# Mutating an antibody Fv against the phosphocarrier protein HPr

Target, HPr from Bacillota: MKQFSYTITGEQGLHARGAGKLVKEAQNFMSNISIVYNQRIENLKRLFTVACLGVKQGDLVTIRVEGNDEAEAATTLENYFRENL

Starting Fv, with heavy (H:) and light (L:) chains each numbered sequentially: VH: QVQLVQSGAEVKKPGSSVKVSCKASGGSIDDYVIGWVRQAPGQGLEWVGSVIALFEVENYARKFQGRVTITADKSSNIAYMELTSLRFEDTAVYYCARQEIIRRGPNSYYKISGMKVWGQGTTVTVSS VL: QSALTQPPSASGSPGQSVTISCTGTYNDIGYENYVSWYQQHAGKVPKLMIFEDSKRPSGVPDRFSGSKSGNTASLTVSGLQAEDEADYYCSSETETGTTYVFGGGTKLTVL

Predicted complex (target, then binder):
């Protein structure tokens, strides 16, 4: 299992288009990918579940990745967060 | 109320492409998911894919991945489905249908209805 | 892709109740996914009868009811009427919640 934490910097947090792009990025990988926020653990591949978390600018999230492509997925997702969120 | 009006029937040769339009009236396309469902002669309903314009997300059934492109033009309230590399088994009526995106406020809560409003269907016939 | 399994036909007499089953897997009906039911008369476009497992859209009579248990959803039509004769399709959201699958359809005959 790989994981990383990230503090959201984008003003929109994980709403609408931001959630859509992140979820589609996660769907490119075979690994199980979870987002941890406010003691909830949710599937990062499920658009409306992610959008309903209410993640805002300044909030800390932790991403957990487990599967055959976990190393690639975790690296790609962490870079995606840093560049876009 | 809301209507979905689709483009007219098409006759195509194997290996070609078809692009079907679906114009929505009544509200912004951002308030809806536009799904595409087909029905071959004498067969059941088959989900092809959808576009969720608010989230800028497209989803496709695995069977069609790589051959289908679904888009939405927010300015005209038209969604499109393009299917390439047509085969005889792609002969069907293609429906667009909409689902409501229910929001409690900007970016706070989302829920999607079933496919409540259906277009009239577009017959695509693939023949030599 | 796995289609949801429906009986190919069902029948009942006027006034009776008929239940149509729709069986899937954990990755569709059995997971966090909503089921819908559609009615299609011959030559017509489909009509939404049930969504979110058991909710009726405005204008659908309450004699149409939906339920779900485990990997099986059910549509019950009570007080059967001649106009209920149609094809009925279930659909389910699948693994990501934004993709869908339909059942094979059930032809309901009113005797």
């Amino acid at each position: 299992m790989k994981q990383f934490s990230y503090t959201i910097t984008g003003e929109q947090g994980l709403h609408a288009r931001g959630a859509g792009k992140l979820v589609k990025e996660a769907q490119n990988f075979m690994s199980n990918i979870s987002i941890v926020y406010n003691q909830r653990i949710e599937n990062l591949k499920r658009l409306f579940t992610v959008a309903c978390l209410g993640v805002k600018q300044g909030d800390l999230v932790t991403i957990r990745v487990e599967g055959n492509d976990e190393a690639e997925a975790a690296t790609t997702l962490e870079n995606y967060f840093r560049e876009n969120l | 109320q809301v209507q979905l009006v689709q483009s007219g029937a098409e006759v195509k040769k194997p290996g070609s492409s078809v692009k079907v339009s679906c114009k929505a009236s009544g509200g912004s396309i951002d308030d809806y998911v536009i799904g595409w469902v087909r029905q071959a002669p004498g067969q059941g309903l088959e989900w092809v894919g959808s576009v969720i314009a608010l989230f800028e997300v497209e989803n496709y059934a695995r069977k069609f991945q790589g051959r289908v492109t679904i888009t939405a033009d927010k300015s005209s309230n038209i969604a499109y489905m393009e299917l390439t590399s047509l085969r005889f088994e792609d002969t069907a009526v293609y429906y667009c249908a909409r689902q409501e995106i229910i929001r409690r406020g900007p970016n706070s809560y989302y829920k999607i209805s079933g496919m409540k409003v259906w277009g009239q269907g577009t017959t695509v016939t693939v023949s030599s | 892709q796995s289609a949801l399994t429906q009986p190919p036909s069902a029948s009942g007499s006027p006034g009776q109740s008929v239940t149509i089953s729709c069986t899937g897997t954990y990755n569709d009906i059995g997971y966090e996914n909503y089921v819908s039911w559609y009615q299609q008369h011959a030559g017509k476009v489909p009509k939404l009868m049930i969504f979110e497992d058991s909710k009726r859209p405005s204008g659908v009579p309450d004699r149409f009811s939906g339920s779900k248990s485990g990997n099986t959803a059910s549509l019950t039509v009570s007080g059967l009427q001649a106009e209920d004769e149609a094809d009925y399709y279930c659909s389910s959201e699948t693994e990501t919640g934004t993709t869908y699958v339909f059942g094979g359809g059930t032809k309901l005959t009113v005797l």

Nothing here was measured: every structure and every effect on binding is a computed prediction.

## Round 1

As a variant of the starting design, Y to N at position H:109 is predicted to be a weaker binder of HPr. The tyrosine, in CDR-H3, only grazes C52 of the target (whose residues carry no prefix). Yet with the small, polar asparagine, the complex has no reliable modelled arrangement, so the ring may matter more than its slight contact suggests. The starting design remains the current lead.

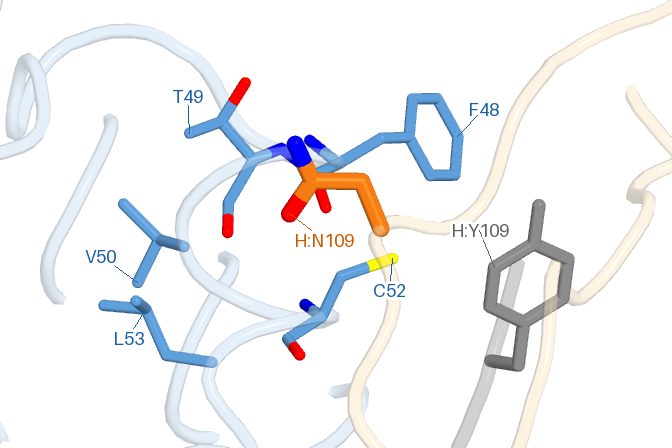
Y to N at H:109, laid onto the earlier pose near F48, C52 and L53, with the old side chain gray, the new one orange and target residues blue. Only one of the repeated predictions is pictured each time, with dashes for its possible hydrogen bonds; a bond that most other predictions lack is treated as absent in the text.

## Round 2

Introducing E to Q at position L:95 greatly raises predicted affinity, and this variant becomes the current lead. The glutamate, in CDR-L3, has a backbone hydrogen bond to R46, whereas the glutamine only brushes that residue.

Other contacts change too. H:V33 replaces H:I112 against F48, while H:N107 settles against L14 and hydrogen-bonds to the backbone of Q12. Removing an acid near an arginine looks unpromising, but it may let the whole Fv sit better.

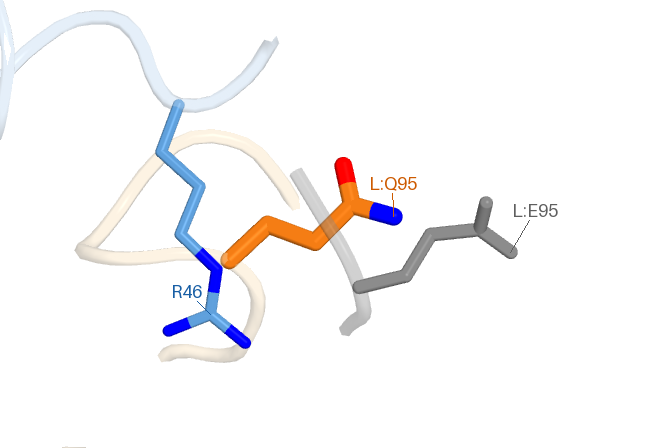
E to Q at L:95, shown with R46 of the target.

## Round 3

Basically, E to D at position H:56 pushes predicted binding sharply downward. In the current lead, this CDR-H2 glutamate lies against R17 on a target helix. Aspartate keeps that contact and adds a salt bridge, so the contacts do not explain the loss. An extra ion pair does not guarantee a better design, and the glutamate stays.

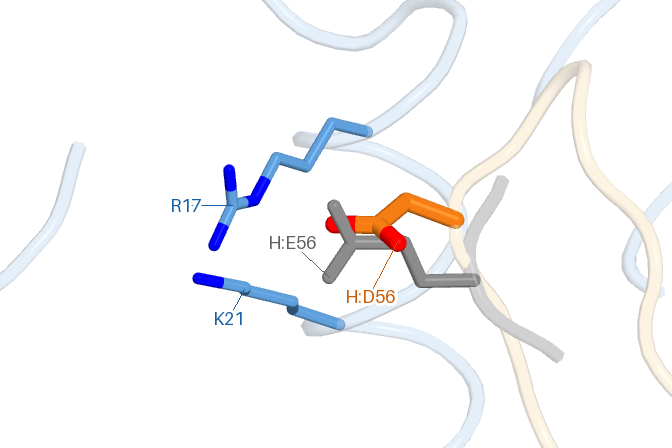
E to D at H:56, with target residues R17 and K21.

## Round 4

As a variant of the current lead, E to G at position L:32 is a stronger predicted binder, and it is carried forward. Neither residue at this CDR-L1 position holds a lasting contact with HPr, but L:Q95 gains a backbone hydrogen bond to R46. The benefit is probably indirect: glycine removes a charge and frees the backbone, which may help the light-chain loops settle around R46.

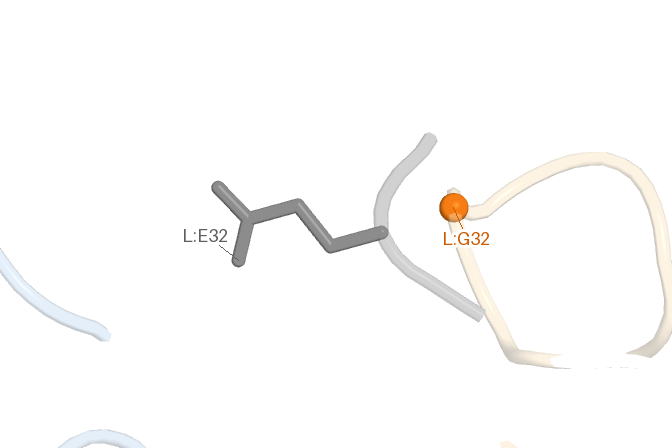
E to G at L:32, with no target residue near enough to draw.

## Round 5

Introducing Y to M at position H:110 lowers predicted affinity considerably. The tyrosine, in CDR-H3, skims F48; methionine skims C52 instead, and H:V57 picks up a contact with L47. Such marginal changes do not account for so large a drop. The current lead is unchanged.

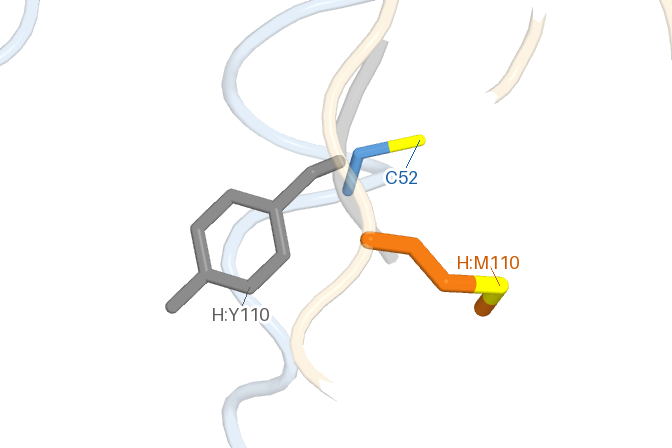
Y to M at H:110 near C52, with the old binder laid onto the new pose.

## Round 6

Y to W at position H:109 leaves predicted binding about where it is. In the current lead, the tyrosine rests on A16 and A51 and forms a main-chain hydrogen bond with A51. Tryptophan preserves all of this and also reaches H15.

Taken with round 1, this suggests that the position suits a large aromatic ring, which can cover the two small alanines. The extra reach brings no clear gain, so tyrosine is retained.

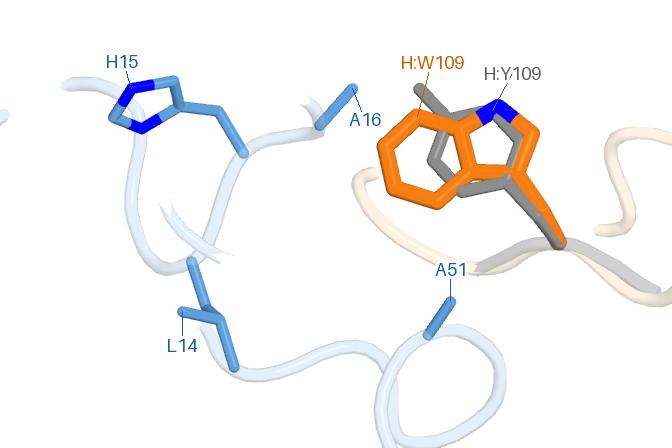
Y to W at H:109, with L14, H15, A16 and A51.

## Round 7

With V to E at position H:57, the current lead becomes a far weaker predicted binder. The valine, in CDR-H2, fits against G20 and K24 on a target helix. With glutamate, no dependable binding arrangement emerges.

A nearby lysine can make an acid look attractive. However, glycine and the hydrocarbon stem of lysine offer a largely nonpolar surface, where a charge would probably be costly to bury. Valine is kept.

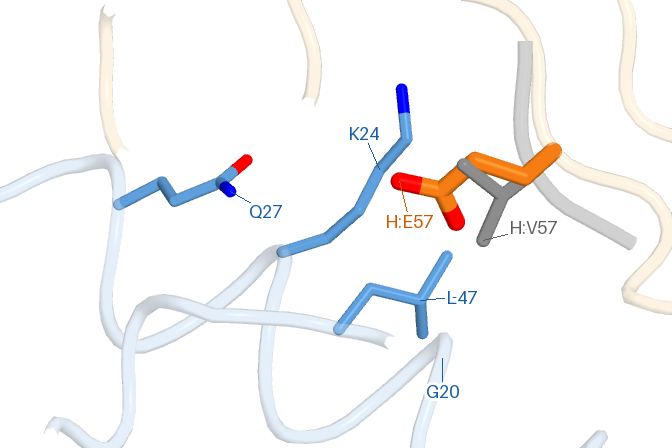
V to E at H:57, with G20, K24, Q27 and L47.

## Round 8

Introducing K to Y at position H:111 cuts predicted affinity steeply. This CDR-H3 lysine lies against F48, plausibly using its long, flexible chain to follow the ring. The tyrosine variant cannot be placed on HPr with confidence, so its contacts cannot be interpreted. A rigid ring may simply fit this space poorly. The current lead stands.

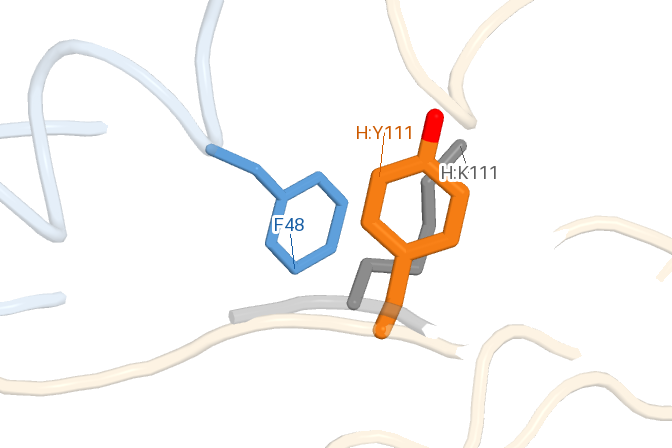
K to Y at H:111, shown with F48.

## Round 9

L to T at position H:54 drives predicted binding well downward. The leucine, in CDR-H2, makes a nonpolar contact with A16 that the shorter, more polar threonine hardly maintains. The backbone hydrogen bond between L:Q95 and R46 also disappears. Because alanine protrudes so little, the binder probably has to supply the reach, and leucine stays.

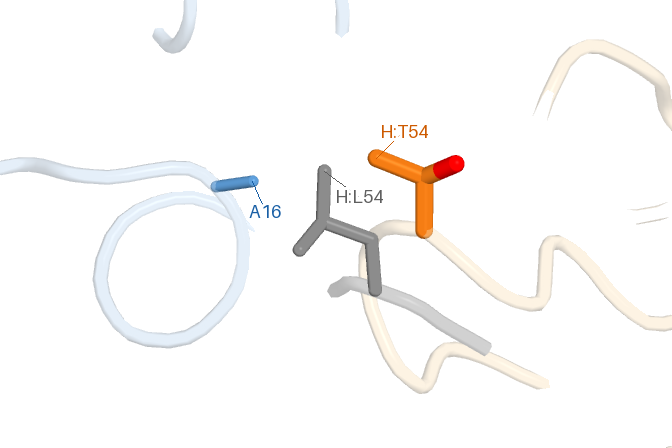
L to T at H:54, shown with A16.

## Round 10

As a variant of the current lead, E to H at position H:58 is expected to bind much more weakly. The glutamate, in CDR-H2, has a backbone hydrogen bond to K24. Histidine loses it and makes only glancing contact, although H:V57 gains L47. The acid may help hold this stretch of loop near the positive lysine. The mutation is discarded.

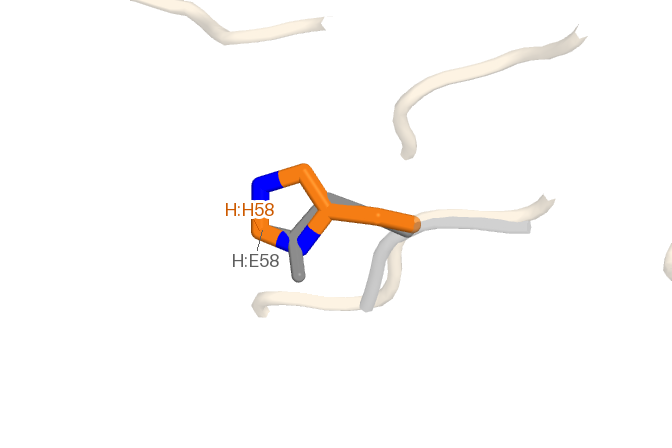
E to H at H:58, with no target residue close enough to appear.

## Round 11

Introducing F to M at position H:55 greatly lowers predicted affinity. This CDR-H2 phenylalanine spans two helical stretches of HPr, touching A16 and G20 on one and L47, F48 and A51 on the other. Methionine keeps A16, L47 and F48 but lets go of G20 and A51. Being hydrophobic is apparently not enough, since the broad ring fills space that a narrow chain leaves open. Phenylalanine remains.

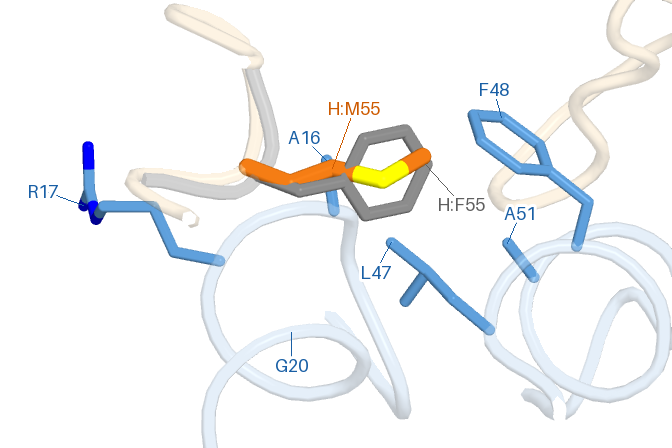
F to M at H:55, among A16, R17, G20, L47, F48 and A51.

## Round 12

Basically, T to V at position L:96 pushes predicted binding far downward. Both residues at this CDR-L3 position sit lightly against Q27, K45, R46 and L47, but the Fv shifts on the target. H:L54 leaves A16, and H:N107 loses L14 and its hydrogen bond to Q12, while H:V57 gains L47 and H:Y109 gains C52.

Valine is nearly threonine's shape, so the missing hydroxyl is the likely cause, perhaps through its effect on the loop. The current lead keeps threonine.

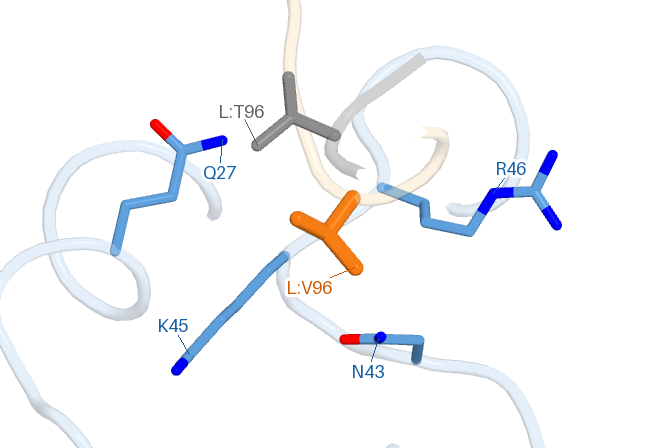
T to V at L:96, with Q27, N43, K45 and R46.

## Round 13

The variant with Y to R at position H:110 is predicted to be a stronger binder, and it takes over as the current lead. Arginine, like tyrosine, only skirts F48, so the contacts leave the gain unexplained. Both have a flat group and can donate hydrogen bonds, unlike the methionine of round 5. That may suit this position, although three residue types are thin evidence for a rule.

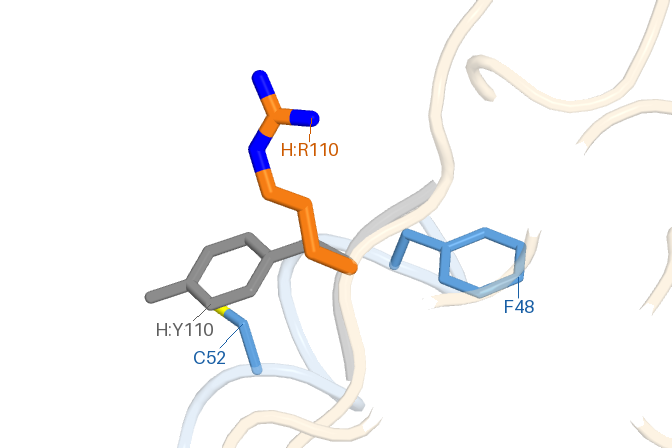
Y to R at H:110, with F48 and C52.

## Round 14

Introducing F to I at position H:55 sharply reduces predicted affinity. Phenylalanine still covers A16, G20, L47, F48 and A51 in the current lead, while the isoleucine variant finds no convincing placement. Isoleucine is shorter and branches close to the backbone. As with methionine, the likely problem is that it cannot fill the patch as a ring does, and the mutation is dropped.

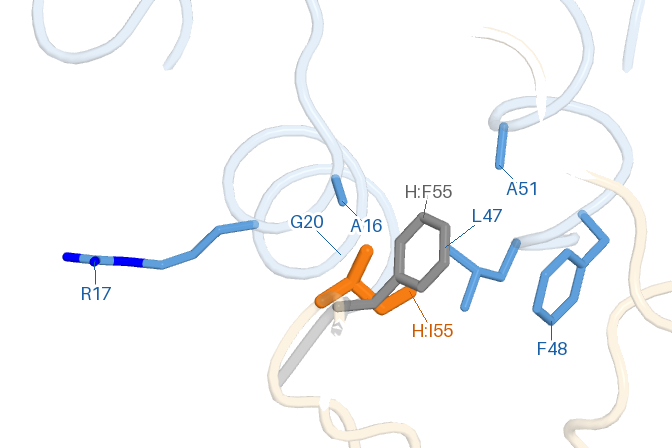
F to I at H:55, laid onto the earlier pose among A16, R17, G20, L47, F48 and A51.

## Round 15

K to Y at position H:111, now alongside H:R110, again sends predicted binding steeply downward. This time the complex can be interpreted, and tyrosine meets F48 just as lysine does. However, H:F55 loses G20, and H:N107 loses both L14 and a main-chain hydrogen bond with G54. A new hydrogen bond from H:N59 to K24 does not compensate. The ring seems to be accommodated at the expense of other contacts, so lysine stays.

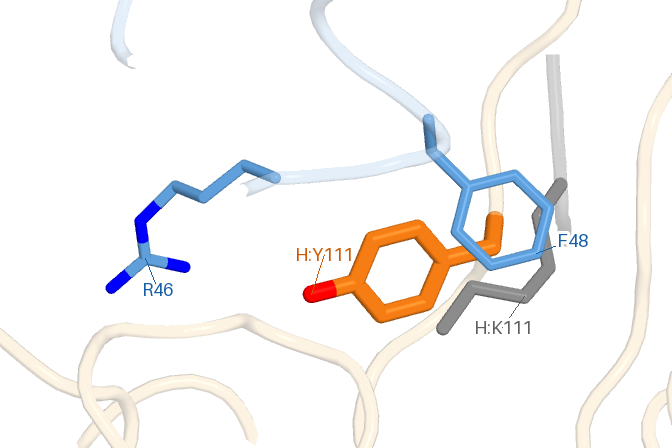
K to Y at H:111, with R46 and F48.

## Round 16

As a variant of the current lead, I to F at position H:52 is a much weaker predicted binder. The isoleucine, in CDR-H2, sits against F48, and phenylalanine reaches L47 as well. H:N107 and H:Y109 both gain C52, and H:Y109 also gains F48.

Meanwhile, H:L54 loses A16, H:F55 loses G20, and H:N107 loses its hydrogen bond to Q12. The added bulk may lever CDR-H2 away from the helix carrying A16 and G20. Isoleucine is retained.

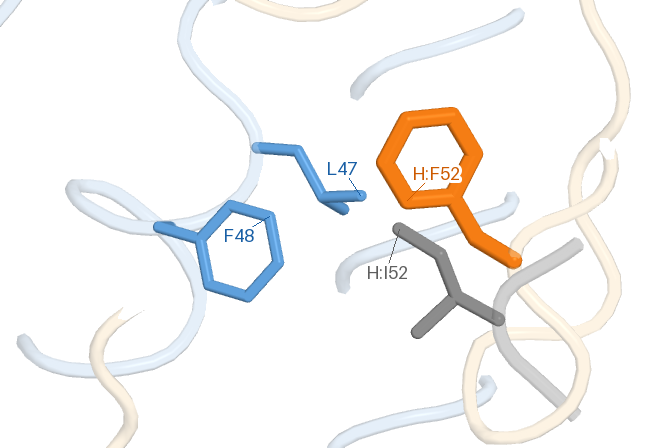
I to F at H:52, with L47 and F48.

## Round 17

Introducing Q to I at position L:95 lowers predicted affinity substantially. The backbone hydrogen bond to R46 survives, and new contacts appear between H:N59 and K24, H:N107 and C52, and H:Y109 and F48. But H:L54 again loses A16, H:F55 loses G20, and H:N107 loses its bond to Q12.

Together with round 2, this suggests that a neutral, polar side chain here seats the Fv better than an acid or a branched hydrophobe. The current lead keeps glutamine.

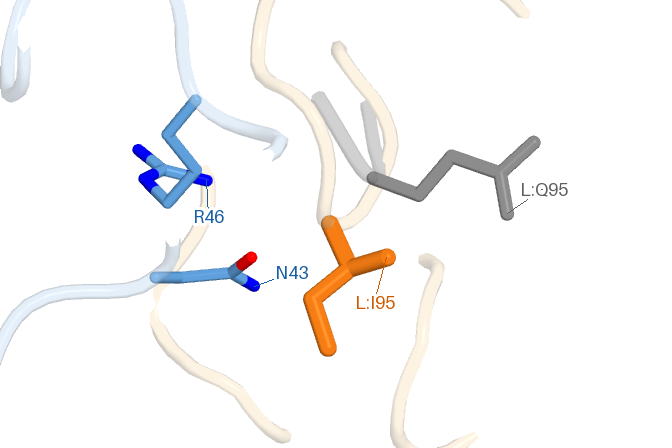
Q to I at L:95, with N43 and R46.

## The resulting design

The best design overall is the lead from round 13. It carries E to Q at position L:95, E to G at position L:32 and Y to R at position H:110. It is predicted to bind far better than the starting Fv, with a confidently modelled interface.

Its sequence is: VH: QVQLVQSGAEVKKPGSSVKVSCKASGGSIDDYVIGWVRQAPGQGLEWVGSVIALFEVENYARKFQGRVTITADKSSNIAYMELTSLRFEDTAVYYCARQEIIRRGPNSYRKISGMKVWGQGTTVTVSS VL: QSALTQPPSASGSPGQSVTISCTGTYNDIGYGNYVSWYQQHAGKVPKLMIFEDSKRPSGVPDRFSGSKSGNTASLTVSGLQAEDEADYYCSSETQTGTTYVFGGGTKLTVL

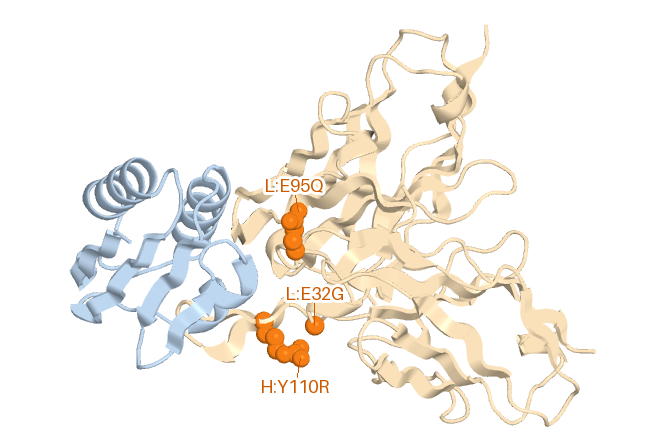
The whole final complex, with HPr pale blue, the Fv pale orange and the side chains that differ from the start as orange spheres.

## What HPr wants from a binder

The predictions favor close nonpolar coverage of the helical surface formed by A16, G20, L47, F48 and A51. Phenylalanine at H:55 spans it, supported by leucine at H:54, valine at H:57 and tyrosine or tryptophan at H:109. F48 is surrounded by H:I52, H:I101, H:K111 and L:T98; at the two of these tested, H:52 and H:111, the existing side chains fare better than aromatic rings.

Around this core, the predictions favor glutamate at H:56 beside R17 and at H:58 beside K24. H:N107 hydrogen-bonds to the backbone of Q12, G54 and V55, and H:S108 to that of C52, although neither binder residue was varied. R46 is held by L:Y31, L:N33 and a backbone hydrogen bond from L:95, where neutral glutamine does best. Glycine at L:32, threonine at L:96 and arginine at H:110 are preferred despite little or no direct contact.

The predictions argue against shrinking H:54, H:55 or H:109, placing an acid at H:57, crowding F48 with rings, or making L:95 or L:96 hydrophobic. They also warn against judging a mutation by its new contacts alone: several variants gain one while loosening the hold on A16, G20 or the Q12 loop, and their predicted binding falls.